Engineer: The target is the DUF2384 domain-containing protein from Spirosoma aureum: MPAPDDDHIKRDQLPLSMAEDLADVLDLTDKEMATILTISIRTYHRLKQKGLLNPVASERLLMLKDLAEYGLEVFEDQSNFNEWLRFPLQELSNNSPLNLLDTATGIARIKTILGRIDYGVFS

The starting nanobody, numbered sequentially, is: QVQLQESGGGLVQAGGSLRLSCAASGSTYSVVFMDWDRQAPGKQRELVATISGRGKIKYADSVKGRFTISRDNAKNTVYLQMNSLKPEDTAVYYCNARNLRNLGGGPDYWGQGTQVTVSS

Analyst: All structures and outcomes here come from computation, not from measurement.

Engineer: How does L100Y/R101K in CDR3 fare?

Analyst: It ranks far worse than the start, our template, and yields no reliable binding pose. Originally, L100 lies against the target's L22, K65, A68 and E69, while R101's backbone hydrogen-bonds to K65 and E69. Tyrosine may be too bulky there, but either replacement could be responsible.

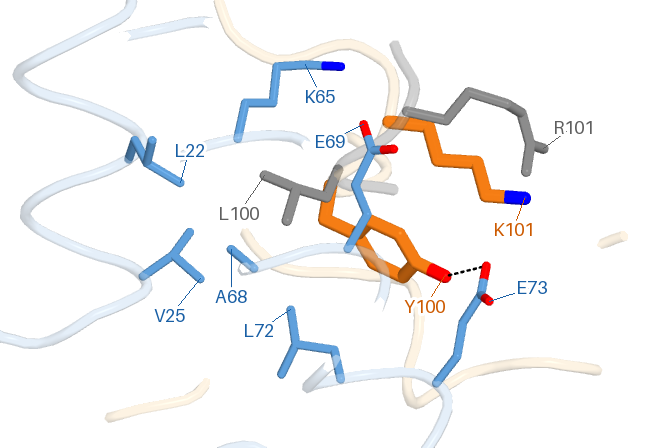
L100Y/R101K near the target's K65 and E69, with old side chains gray, new ones orange and target residues blue. The close-ups each come from a single predicted structure, whose polar contacts are dashed; the description keeps to bonds found in a majority of the models.

Engineer: What about Y29L/S52V/L100V/L103D, across all three CDRs?

Analyst: This is predicted to be severely damaging, with no dependable pose. In the template, Y29 touches the target's L72 and E76, S52 hydrogen-bonds to D24, and L103 meets M18, D21 and L22. Losing S52's hydroxyl or putting aspartate beside acidic D21 could hurt, as could the smaller side chains at 29 and 100.

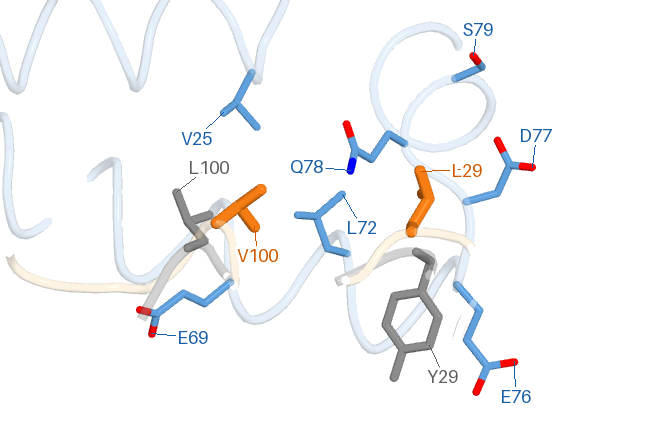
Y29L and L100V overlaid on the template's pose, near the target's E69, L72 and E76.

Engineer: And F33V/R54S/K56P/R101W?

Analyst: It ranks far worse, and its placement is uncertain. It removes the CDR1 ring resting on the target's D21 and CDR2's R54 salt bridge to D27. It also puts proline where K56 grazes D24, and a bulky ring at 101. Their effects cannot be separated.

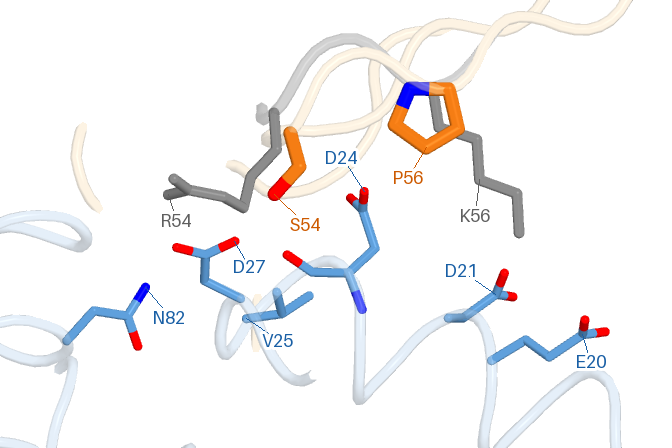
R54S/K56P overlaid on the template's pose, near the target's D24 and D27.

Engineer: What does L100I do alone?

Analyst: It is predicted to be advantageous and becomes the template. The side chain keeps the target's A68 and E69, leaves L22 and K65, and reaches L72. Isoleucine branches nearer the backbone than leucine, which may suit this helical surface.

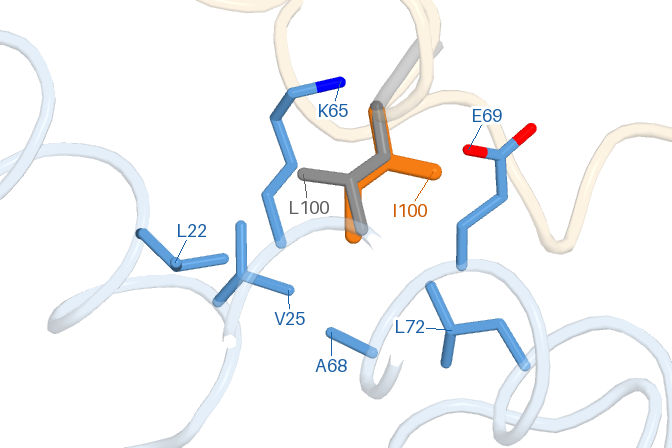
L100I among the target's A68, E69 and L72.

Engineer: How about R54K/I100V?

Analyst: That ranks worse. K54 still touches the target's D27 but loses the salt bridge and the D24 contact, while the shorter V100 no longer reaches A68. Either loss could outweigh F33's new contact with D24.

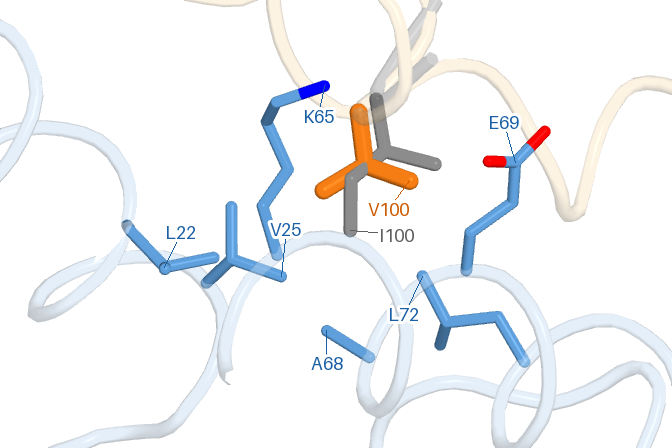
I100V beside the target's A68, E69 and L72.

Engineer: And S52N/R54P in CDR2?

Analyst: The pair is predicted to be tolerated, with no real gain, so the template stays. N52 hydrogen-bonds to the backbone of the target's D24. P54 gives up the D27 salt bridge and only brushes V25, Q78 and N82. Compensation may come from F33 reaching D24 and V25, and K56 forming a salt bridge with D24.

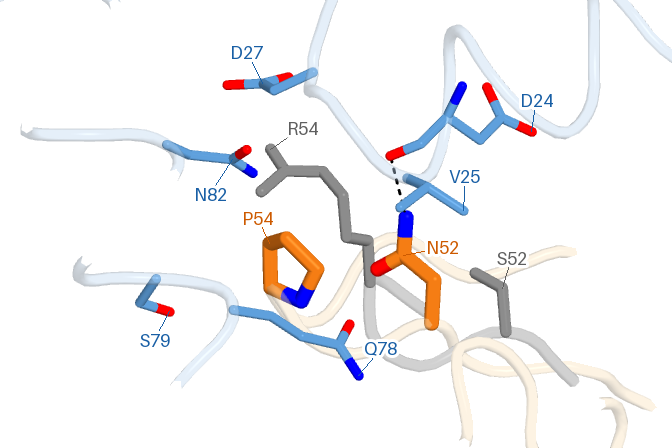
S52N/R54P near the target's D24, V25 and D27.

Engineer: What happens with Y29F in CDR1?

Analyst: The ranking is essentially unchanged, and Y29 stays. Both rings lie against the target's L72, E73 and E76, with the same backbone hydrogen bond to Q78, so the hydroxyl appears dispensable.

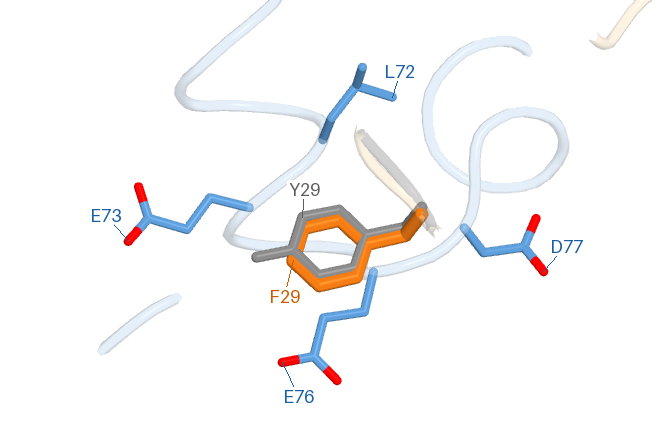
Y29F against the target's L72, E73 and E76.

Engineer: And Y29K/F33Y/R54F/G104W?

Analyst: This candidate ranks worse. In CDR3, where glycine only grazed the target's M18, W104 hydrogen-bonds to its backbone and contacts M18, D21, L61, L62 and K65. But K29 retains only E76, Y33 moves from D21 to V25, and F54 touches D27 without a salt bridge. The binder's V31 and S52 also lose their hydrogen bonds. New contacts seem not to repay the disruption of established ones.

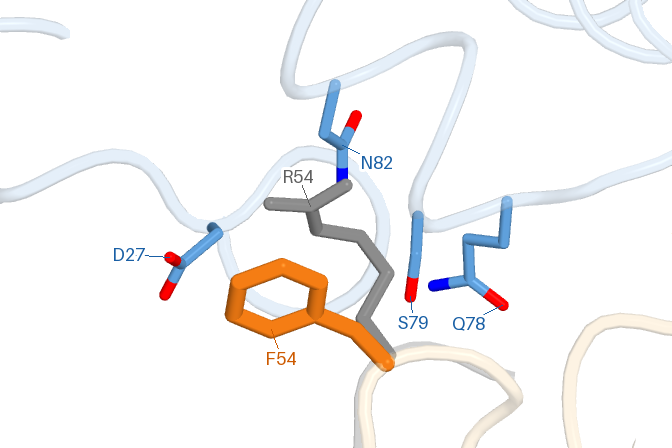
R54F near the target's D27, Q78 and S79, with the template overlaid on the new pose.

Engineer: How does K56N/I100Q do?

Analyst: It is predicted to be very damaging, and no trustworthy pose emerges. K56 loses its positive charge beside the target's D24, and a polar amide replaces the hydrocarbon against A68 and L72. Either could be costly.

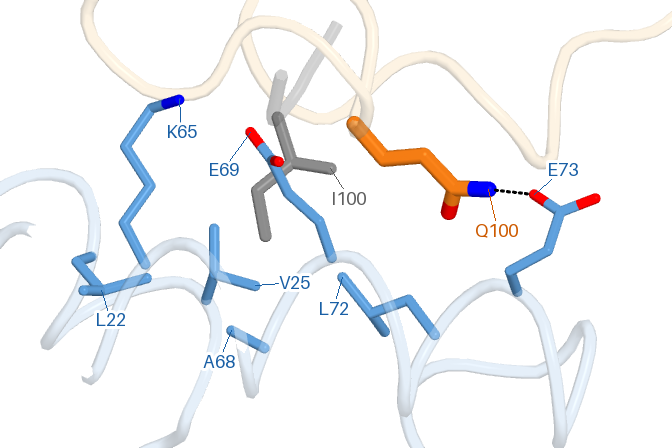
I100Q near the target's A68, E69 and L72.

Engineer: What about R54N/D108R?

Analyst: It ranks better and is our new template. N54 trades the salt bridge with the target's D27 for hydrogen bonds to the backbone of D24 and V25, a natural role for a short amide. F33 gains D24 and V25, though I100 loses A68 and L103 loses M18. Position 108 in CDR3 makes no stable contact either way. Its new positive charge might suit this acidic surface, but neither replacement can take sole credit.

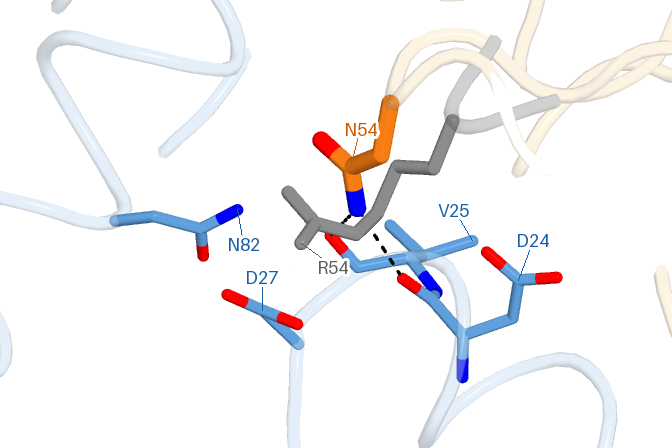
R54N beside the target's D24, V25 and D27.

Engineer: And R101L/L103F?

Analyst: The candidate ranks far worse, without a credible pose. In this template, R101 forms a salt bridge with the target's E69, which leucine cannot do. Phenylalanine might also crowd the spot where L103 meets D21 and L22.

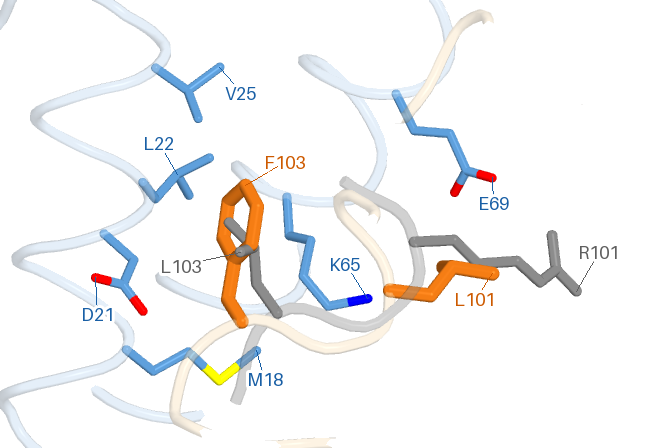
R101L/L103F near the target's D21, L22 and E69.

Engineer: What does Y29F do in this template?

Analyst: It is again predicted to be neutral and is not kept. The ring contacts with the target's L72, E73 and E76 persist, as does the backbone bond to Q78.

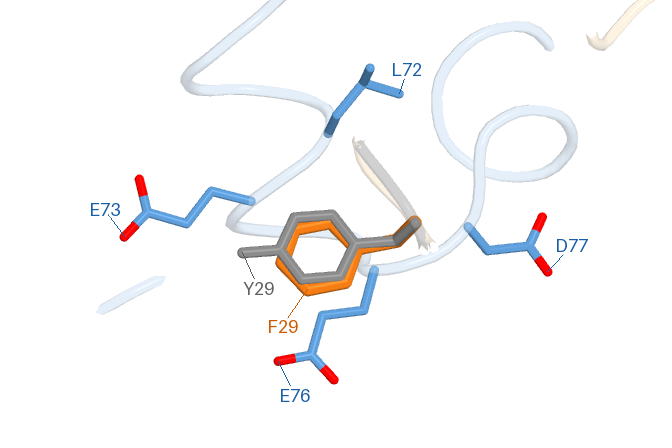
Y29F beside the target's L72, E73 and E76.

Engineer: How about F33Y/L103H/G105E/P107S?

Analyst: The prediction is heavily damaging, with the pose unresolved. F33, against the target's D21, D24 and V25, and L103, against D21 and L22, both become more polar, which may spoil their packing. CDR3 positions 105 and 107 had no stable contacts, but replacing glycine and proline could reshape the loop.

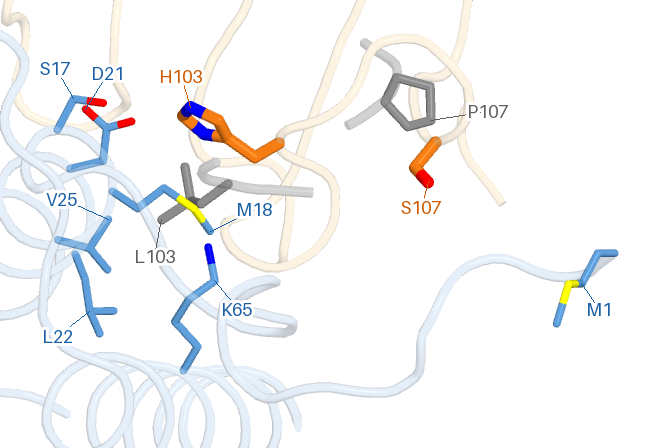
L103H and P107S with the target's M18, D21 and L22.

Engineer: And V32I in CDR1?

Analyst: It ranks worse. I32 touches the target's V25 just as valine did, but neighbouring F33 loses V25. Although I100 gains A68 and L103 gains K65, the extra methylene may disturb a snug fit.

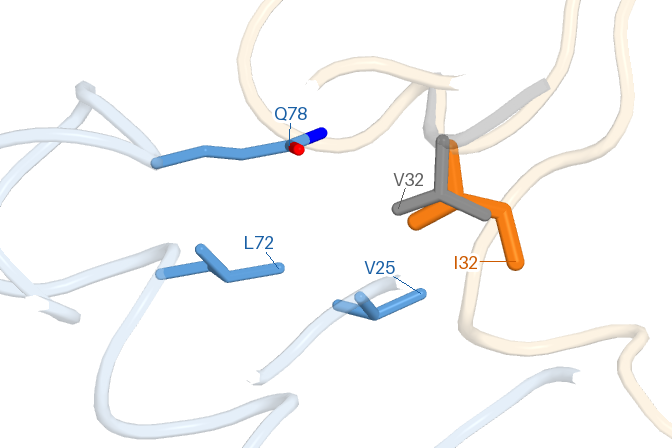
V32I beside the target's V25.

Engineer: What about the reversion I100L?

Analyst: It ranks far worse. Leucine keeps the target's E69 and L72, adds V25 and A68, and bonds to K65 through its backbone, while R101 loses its own backbone bond to K65. That hints at a shifted loop, though the contacts don't explain so large a drop.

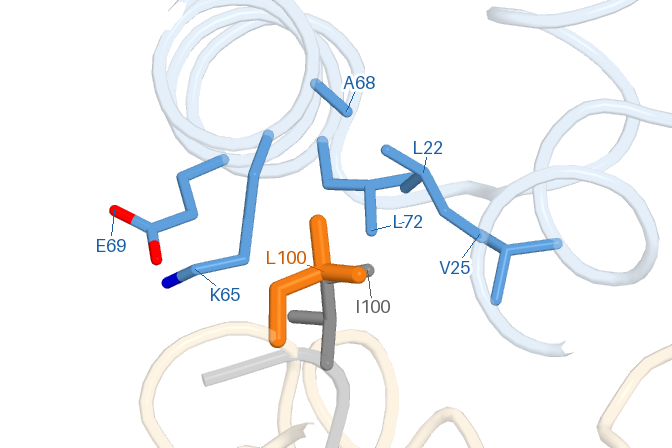
I100L among the target's V25, K65, A68, E69 and L72.

Engineer: And S52R?

Analyst: It is predicted to be damaging. Serine's hydrogen bond to the target's D24 becomes a salt bridge, and K56 forms one too, but Y29 loses its backbone bond to Q78. The long side chain may nudge the binder out of position.

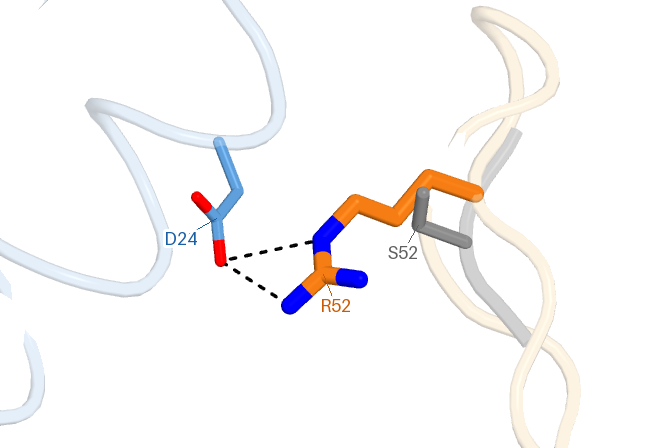
S52R beside the target's D24.

Engineer: What about S52P?

Analyst: This also ranks worse. Proline cannot donate a hydrogen bond and makes no stable target contact, though N54 now leans on the target's D24. Given that N52 was tolerated alongside P54, this position seems to prefer a small polar residue.

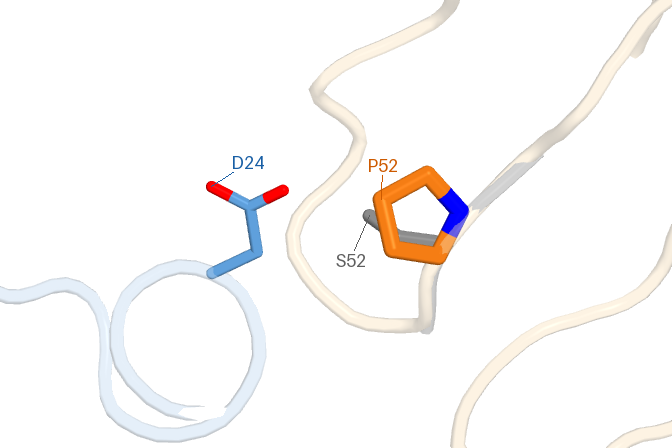
S52P near the target's D24.

Engineer: How does Y29F/S30R/K56R/N99D fare?

Analyst: It is predicted to be advantageous and becomes the template. F29 keeps the target's L72, E73 and E76 but loses the Q78 bond. R30 in CDR1 just brushes E73, R56 touches D24 as lysine did, D99 in CDR3 makes no stable contact, and I100 regains A68. Y29F alone was neutral, so the other replacements probably matter, perhaps through arginines near acidic residues. The contacts do not settle it.

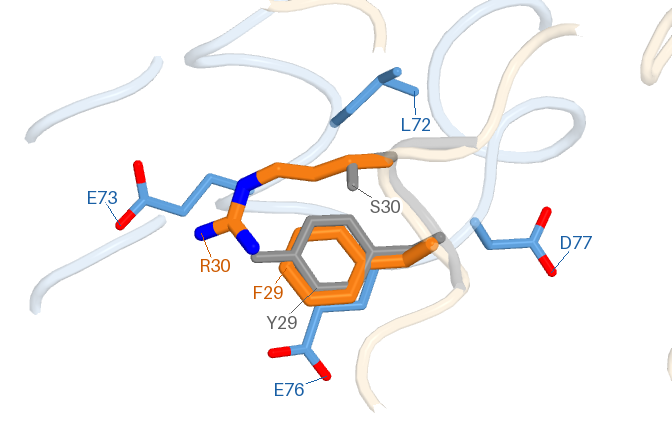
Y29F/S30R near the target's L72, E73 and E76.

Engineer: Which design is best overall?

Analyst: That one, carrying Y29F/S30R/R54N/K56R/N99D/L100I/D108R. It ranks far better than the start, with a confidently predicted interface. Its sequence is: QVQLQESGGGLVQAGGSLRLSCAASGSTFRVVFMDWDRQAPGKQRELVATISGNGRIKYADSVKGRFTISRDNAKNTVYLQMNSLKPEDTAVYYCNARDIRNLGGGPRYWGQGTQVTVSS

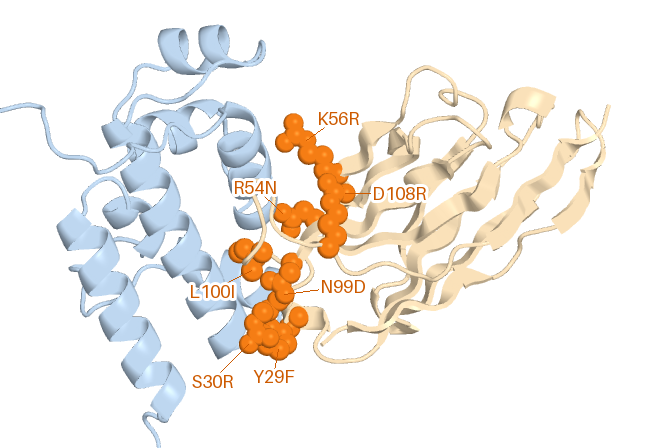
The final complex, with the target pale blue, the binder pale orange and side chains differing from the start as orange spheres.

Engineer: So what does this target want from a binder?

Analyst: The predictions favor close-fitting hydrophobic side chains on its helices, with polar partners for its acidic residues. In CDR3, that means isoleucine at 100 against the target's A68, E69 and L72, the best-supported choice. Around it, the best design keeps L103 against D21 and L22, R101 at K65 and E69, and R98 in a salt bridge with D21.

In CDR1, they favor phenylalanine or tyrosine at 29 over the target's L72, E73 and E76, valine at 32 against V25, and phenylalanine at 33 across D21, D24 and V25. CDR2 centres on the target's D24, with a small hydrogen-bonding residue at 52, asparagine at 54 reaching the backbone, and a basic residue at 56. The salt bridge to D27 appears expendable.

The predictions argue against leucine at 100, isoleucine at 32, and arginine or proline at 52. Candidates that replaced R101 or L103, or put tyrosine or glutamine at 100, all lost a reliable pose, although each carried other replacements too.